Biochemist: The target is a DUF6792 domain-containing protein from Priestia: MQNKSLLSDSLRNKLTQLEYKGLKGKEAKITKLFKEEMGEKPPKFEIYTSEEIGVGQASGFDGAAIHFYDKERKINQVYYIFRGTEPKKDFGDVVYDALGIGVGKQNTQIDDAQEMYDVVETNINRQVKGSSLKVERYGDGHSLGGNLISTLALLKKILLT

The starting design is a 63-residue minibinder: MKKLKEAKKEAKKFFNQVKEISSSLPGVIKEVSLEKLEDGNYFVRVRFSDDDDEITFFFDSNQ

How does it sit?

Structural biologist: The binder's third strand pairs with the target's backbone from Arg137 to Ser143. Its side chains meet target Asp9, Arg12 and Asn13 on one side and a hydrophobic patch around Leu154 on the other, while the binder's helix touches target Phe91. All structures and binding effects here come from computation rather than measurement.

Biochemist: What does Thr56Arg do to binding?

Structural biologist: It is predicted to impair it severely. Binder Thr56 pairs with target Gly139 and Gly141 and hydrogen-bonds to Asp140, but the mutant finds no reliable placement. Arginine may be too long and too positive beside target Arg12.

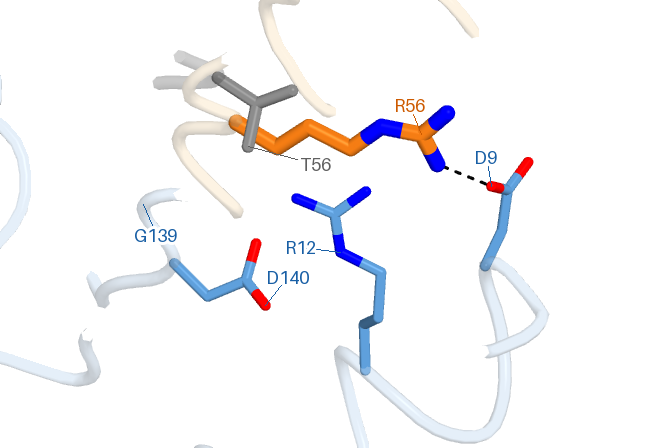
Thr56Arg near target Asp9, Arg12 and Asp140, with the old side chain gray, the new one orange and target residues blue. Only one of the repeated predictions is pictured each time, with dashes for its possible hydrogen bonds; only those that persist from model to model count as bonds in the text.

Biochemist: True or false: Arg45Asp would outperform the best design so far.

Structural biologist: False, a tie is predicted, though in a different pose. The binder loses both a salt bridge to target Asp9 and a repulsion from Arg12, which may cancel out.

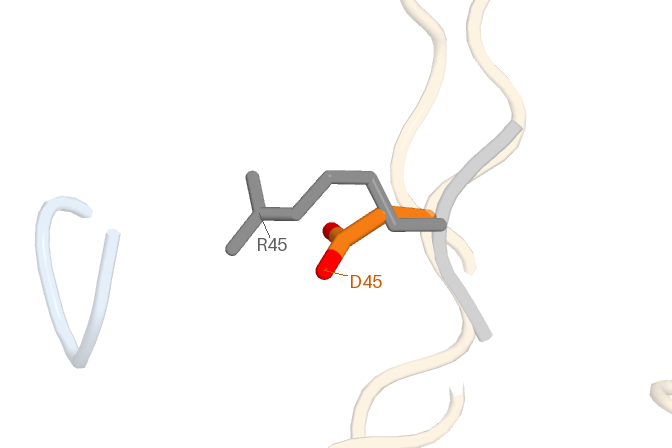
Arg45Asp, with the old binder laid onto the new pose and no target residue near enough to draw.

Biochemist: What's the verdict on Ile29Val?

Structural biologist: No real change is expected. This binder loop position goes from no lasting contact to grazing target Leu154. The pose shifts, trading contacts at target Leu155 and Leu159 for others at Asp90 and Phe91.

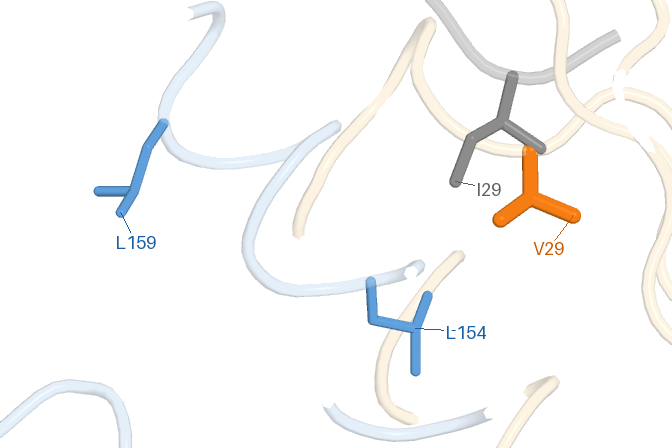
Ile29Val with target Leu154 and Leu159.

Biochemist: Does Glu54Asp strengthen binding?

Structural biologist: No, predicted binding gets weaker. The binder keeps its salt bridge to target Arg12 but shifts and loses backbone pairing with Arg137. Perhaps the shorter side chain reaches Arg12 only by pulling the strand aside.

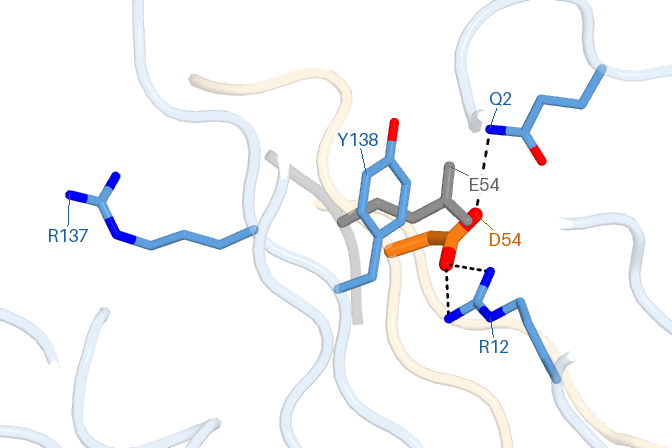
Glu54Asp with target Arg12, Arg137 and Tyr138.

Biochemist: Would switching to Phe58Thr improve our hit?

Structural biologist: No, it's a major predicted setback, with no dependable pose. Binder Phe58 lies against target Arg12, Asn13, Thr16 and Asp140, a surface threonine is probably too small to cover.

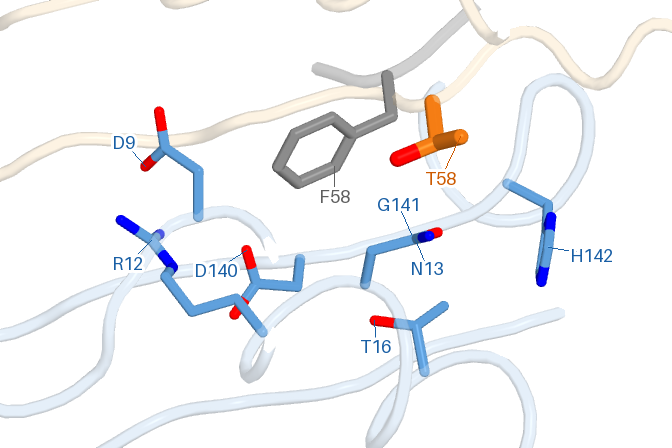
Phe58Thr with target Arg12, Asn13, Thr16 and Asp140.

Biochemist: Should I worry about combining Ile55Val, Phe57Ile and Asp60Asn?

Structural biologist: No, predicted binding improves, and we keep all three. In a shifted pose, binder Val55 meets target Ile149 instead of Leu154, Leu155 and Ile158, while Ile57 settles on Gly146. Asn60 loses a hydrogen bond to target Gln17 but adds a backbone one to His142. Smaller strand side chains may seat better, though no mutation is isolated.

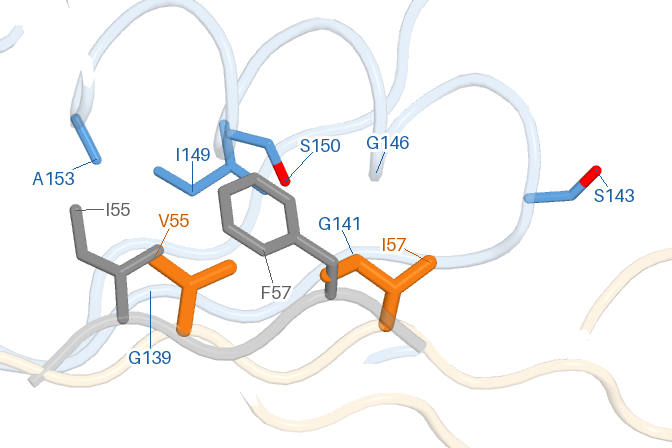
Ile55Val and Phe57Ile with target Gly139, Gly146 and Ile149.

Biochemist: What do Lys13Ile, Arg45Met and Thr56Ile do together?

Structural biologist: They weaken modelled binding. The binder gives up salt bridges from Lys13 to target Asp90 and from Arg45 to Asp9, plus Thr56's hydrogen bond to Asp140. Backbone pairing survives, and the blame can't be apportioned.

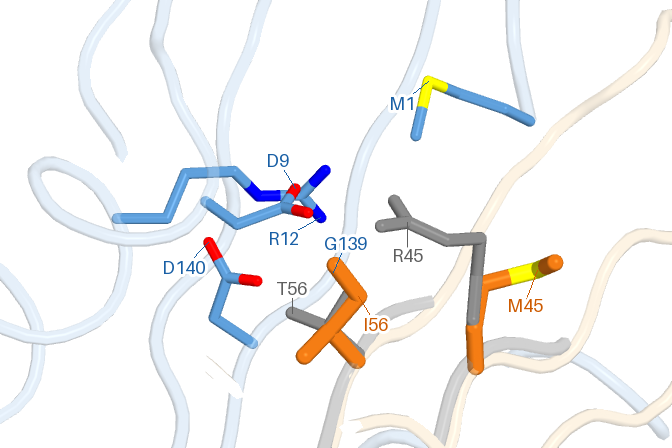
Thr56Ile and Arg45Met with target Asp9, Arg12 and Asp140.

Biochemist: True or false: a mutant with Leu37Glu, Phe48Trp, Thr56Asp and Phe58Trp would outperform the best design so far.

Structural biologist: False, it is predicted to fall far short. Binder Asp56 bridges to target Arg12 but crowds the like charges of Asp9 and Asp140, a plausible cost. Glu37 moves from target Asp9 and Asn13 to Ser10, Trp48 leaves Ala153, Leu154 and Lys157 for Leu155, and Trp58 hydrogen-bonds to Asp140.

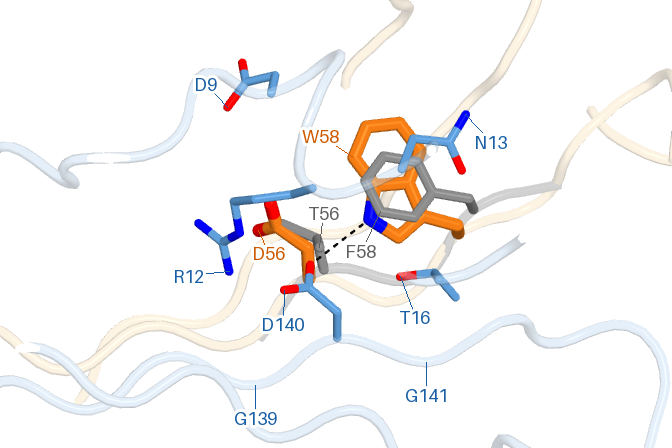
Phe58Trp and Thr56Asp with target Asp9, Arg12, Asn13 and Asp140.

Biochemist: And the verdict on Asp53Phe?

Structural biologist: Favorable: stronger predicted binding, so it carries forward. This binder strand position loses a salt bridge to target Lys157, but its ring nestles among Tyr117, Arg137, Tyr138 and Ala153. Burying that largely nonpolar surface probably outweighs the charge pair.

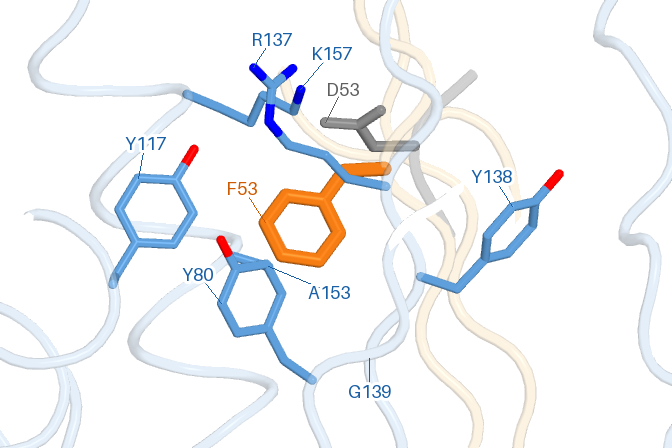
Asp53Phe with target Tyr117, Arg137, Tyr138, Ala153 and Lys157.

Biochemist: Do Leu25Met, Leu37Val, Asn41Phe and Arg45Met strengthen binding?

Structural biologist: No, computed binding gets much weaker. Binder Met25 adds target Ile158 to its Leu154 contact, and Phe41 leans on Asn13. However, Val37 lets go of target Asp9 and Asn13, and Met45 cannot form the Asp9 salt bridge. Loosening the hold on that helix may be responsible.

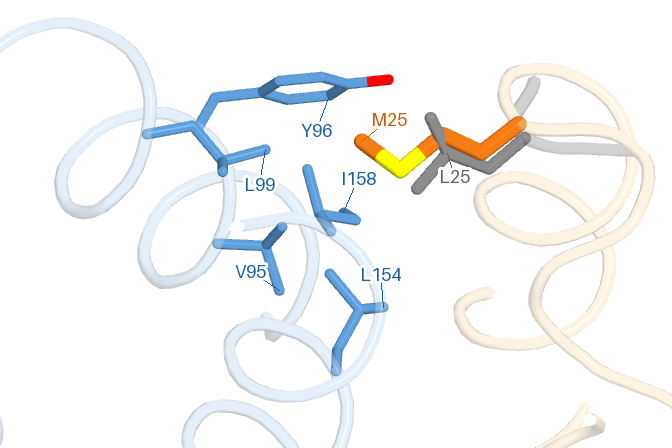
Leu25Met with target Leu154 and Ile158.

Biochemist: Would Val18Ala be an improvement?

Structural biologist: No, it's predicted to be a lateral move. Alanine in the binder's helix still reaches target Phe91, and nearby Ile21 loses Gly92 and Tyr96 at no evident cost.

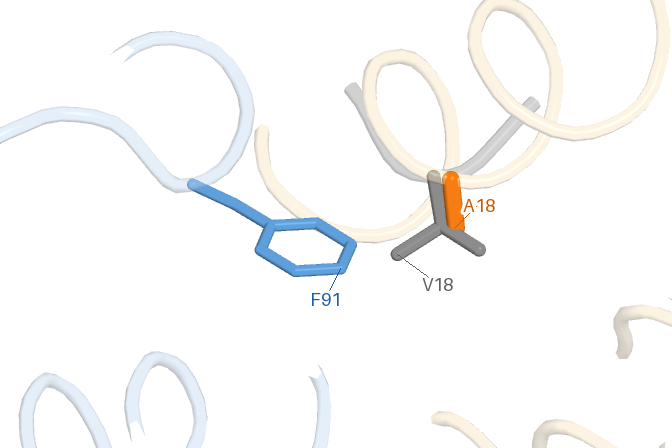
Val18Ala with target Phe91.

Biochemist: Should I worry about Phe58Trp alone?

Structural biologist: Yes, binding is predicted to worsen. The binder's larger ring adds target Thr16 and a hydrogen bond to Asp140, yet contacts with Tyr96 and Leu154 disappear, as does binder Phe43's with Asp9. Fitting it here may disturb packing elsewhere.

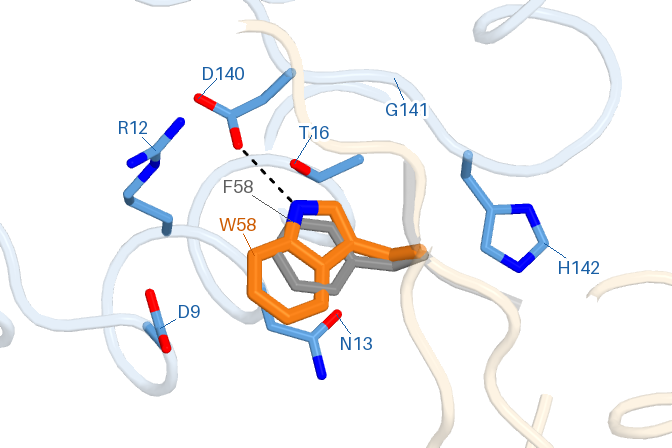
Phe58Trp with target Asp9, Arg12, Asn13, Thr16 and Asp140.

Biochemist: What do Phe43Ile, Asp51Val and Phe59Leu do?

Structural biologist: They sharply impair predicted binding. Binder Val51 gains target Arg137, Lys157 and Leu160, but Ile43 and Leu59 only brush Asp9 and Ser143, where the rings had rested. Those rings may also support the binder's fold, though the effects can't be separated.

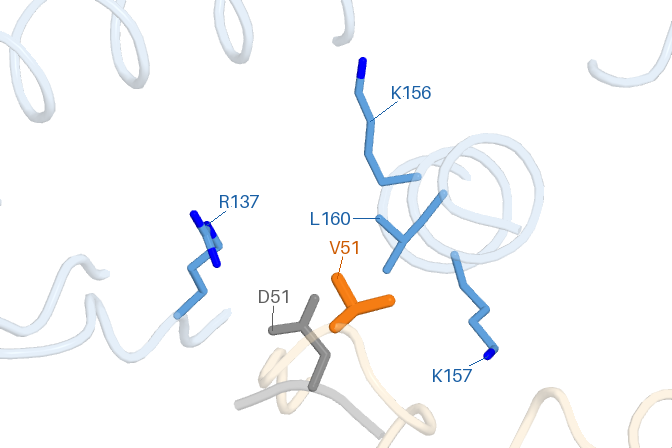
Asp51Val with target Arg137, Lys157 and Leu160.

Biochemist: True or false: Leu25Phe would beat the best design so far.

Structural biologist: False, the two are expected to tie. This binder loop residue exchanges target Leu154 for Tyr96, Leu99 and Ile158, apparently one hydrophobic perch for an equivalent one.

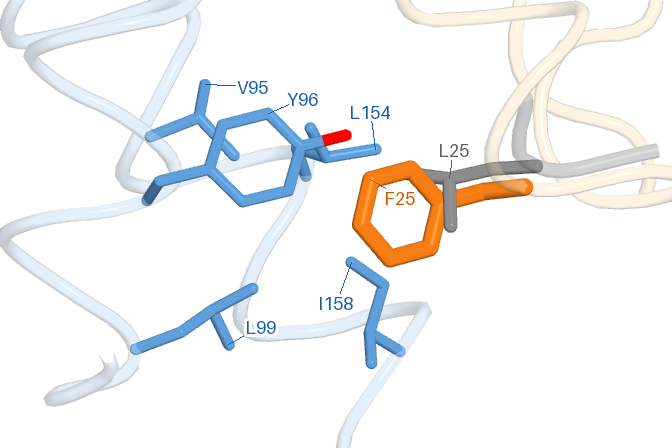
Leu25Phe with target Tyr96, Leu99, Leu154 and Ile158.

Biochemist: What's the verdict on Phe14Thr, Ser24Lys, Thr56Val and Phe58Trp?

Structural biologist: Stronger predicted binding, and all four stay. Binder Trp58 keeps phenylalanine's contacts, extends to target Thr16, Gly141 and His142, and hydrogen-bonds to Asp140. Val56 drops its own bond to Asp140 and its Arg12 contact but keeps the backbone pairing. Binder Thr14 only skims target Phe91 and Asn147, and Lys24 loses serine's faint contact with Tyr96. Since tryptophan alone fared worse, its partners presumably accommodate it, though which ones is unclear.

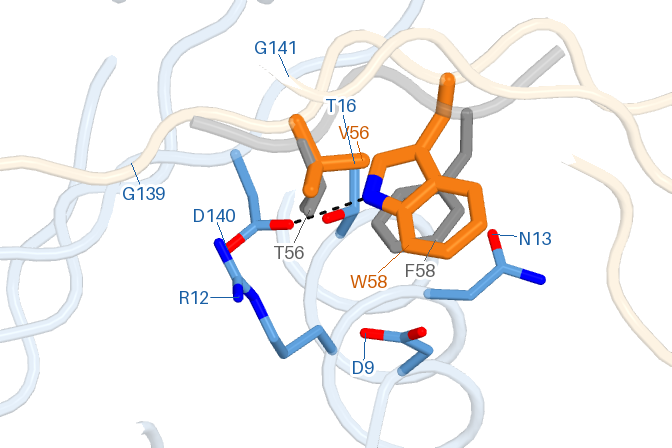
Phe58Trp and Thr56Val with target Arg12, Thr16, Asp140 and Gly141.

Biochemist: Does Ile21Leu strengthen binding?

Structural biologist: No, modelled binding stays about the same. This binder helix position loses target Val95 but keeps Phe91, which seems sufficient.

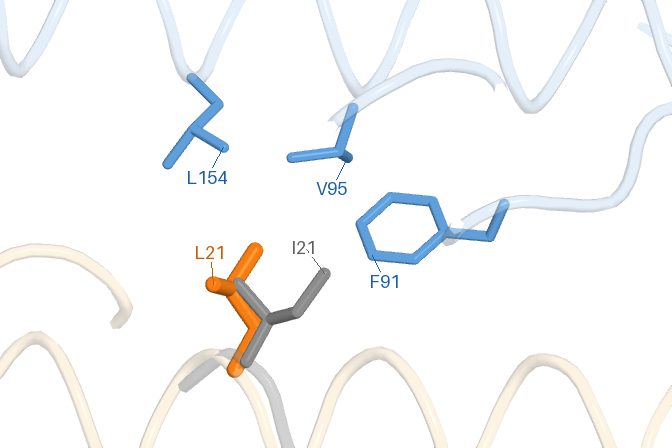
Ile21Leu with target Phe91 and Val95.

Biochemist: Which design is best overall?

Structural biologist: The one carrying Phe14Thr, Ser24Lys, Asp53Phe, Ile55Val, Thr56Val, Phe57Ile, Phe58Trp and Asp60Asn. It is predicted to bind far better than the start, with a confidently modelled interface: MKKLKEAKKEAKKTFNQVKEISSKLPGVIKEVSLEKLEDGNYFVRVRFSDDDFEVVIWFNSNQ

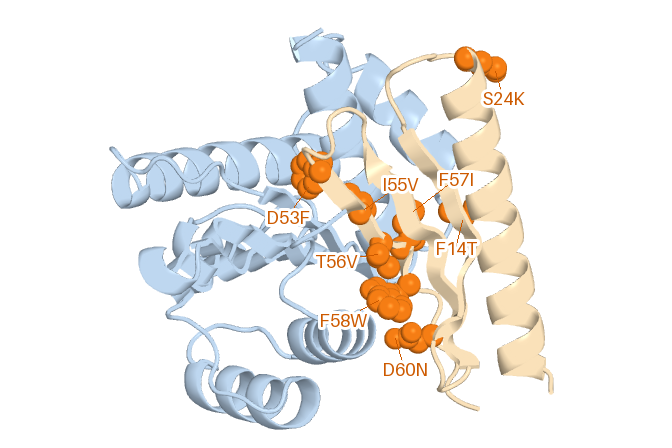
The final complex, with the target pale blue, the binder pale orange and side chains that differ from the start as orange spheres.

Biochemist: So what does this target want from a binder?

Structural biologist: The predictions favor a strand paired with target Arg137 through Ser143. Along it, they favor binder Phe53 beside target Tyr117 and Tyr138, Glu54 reaching Arg12, and a large aromatic at binder position 58 against Arg12 and Asn13, with tryptophan helping only in the right company. The best design also has compact hydrophobic residues at 55 and 57 facing target Gly146, Ile149 and Ser150, a small uncharged one at 56, and Asn60 hydrogen-bonded to target Asn13 and His142. Binder positions 18, 21, 25 and 29 tolerate the hydrophobic swaps tried.

The predictions discourage shortening binder Glu54, shrinking position 58 or putting a charge at 56. Less certainly, because these changes came in groups, they argue against replacing binder Leu37, Phe43, Phe48 or Phe59.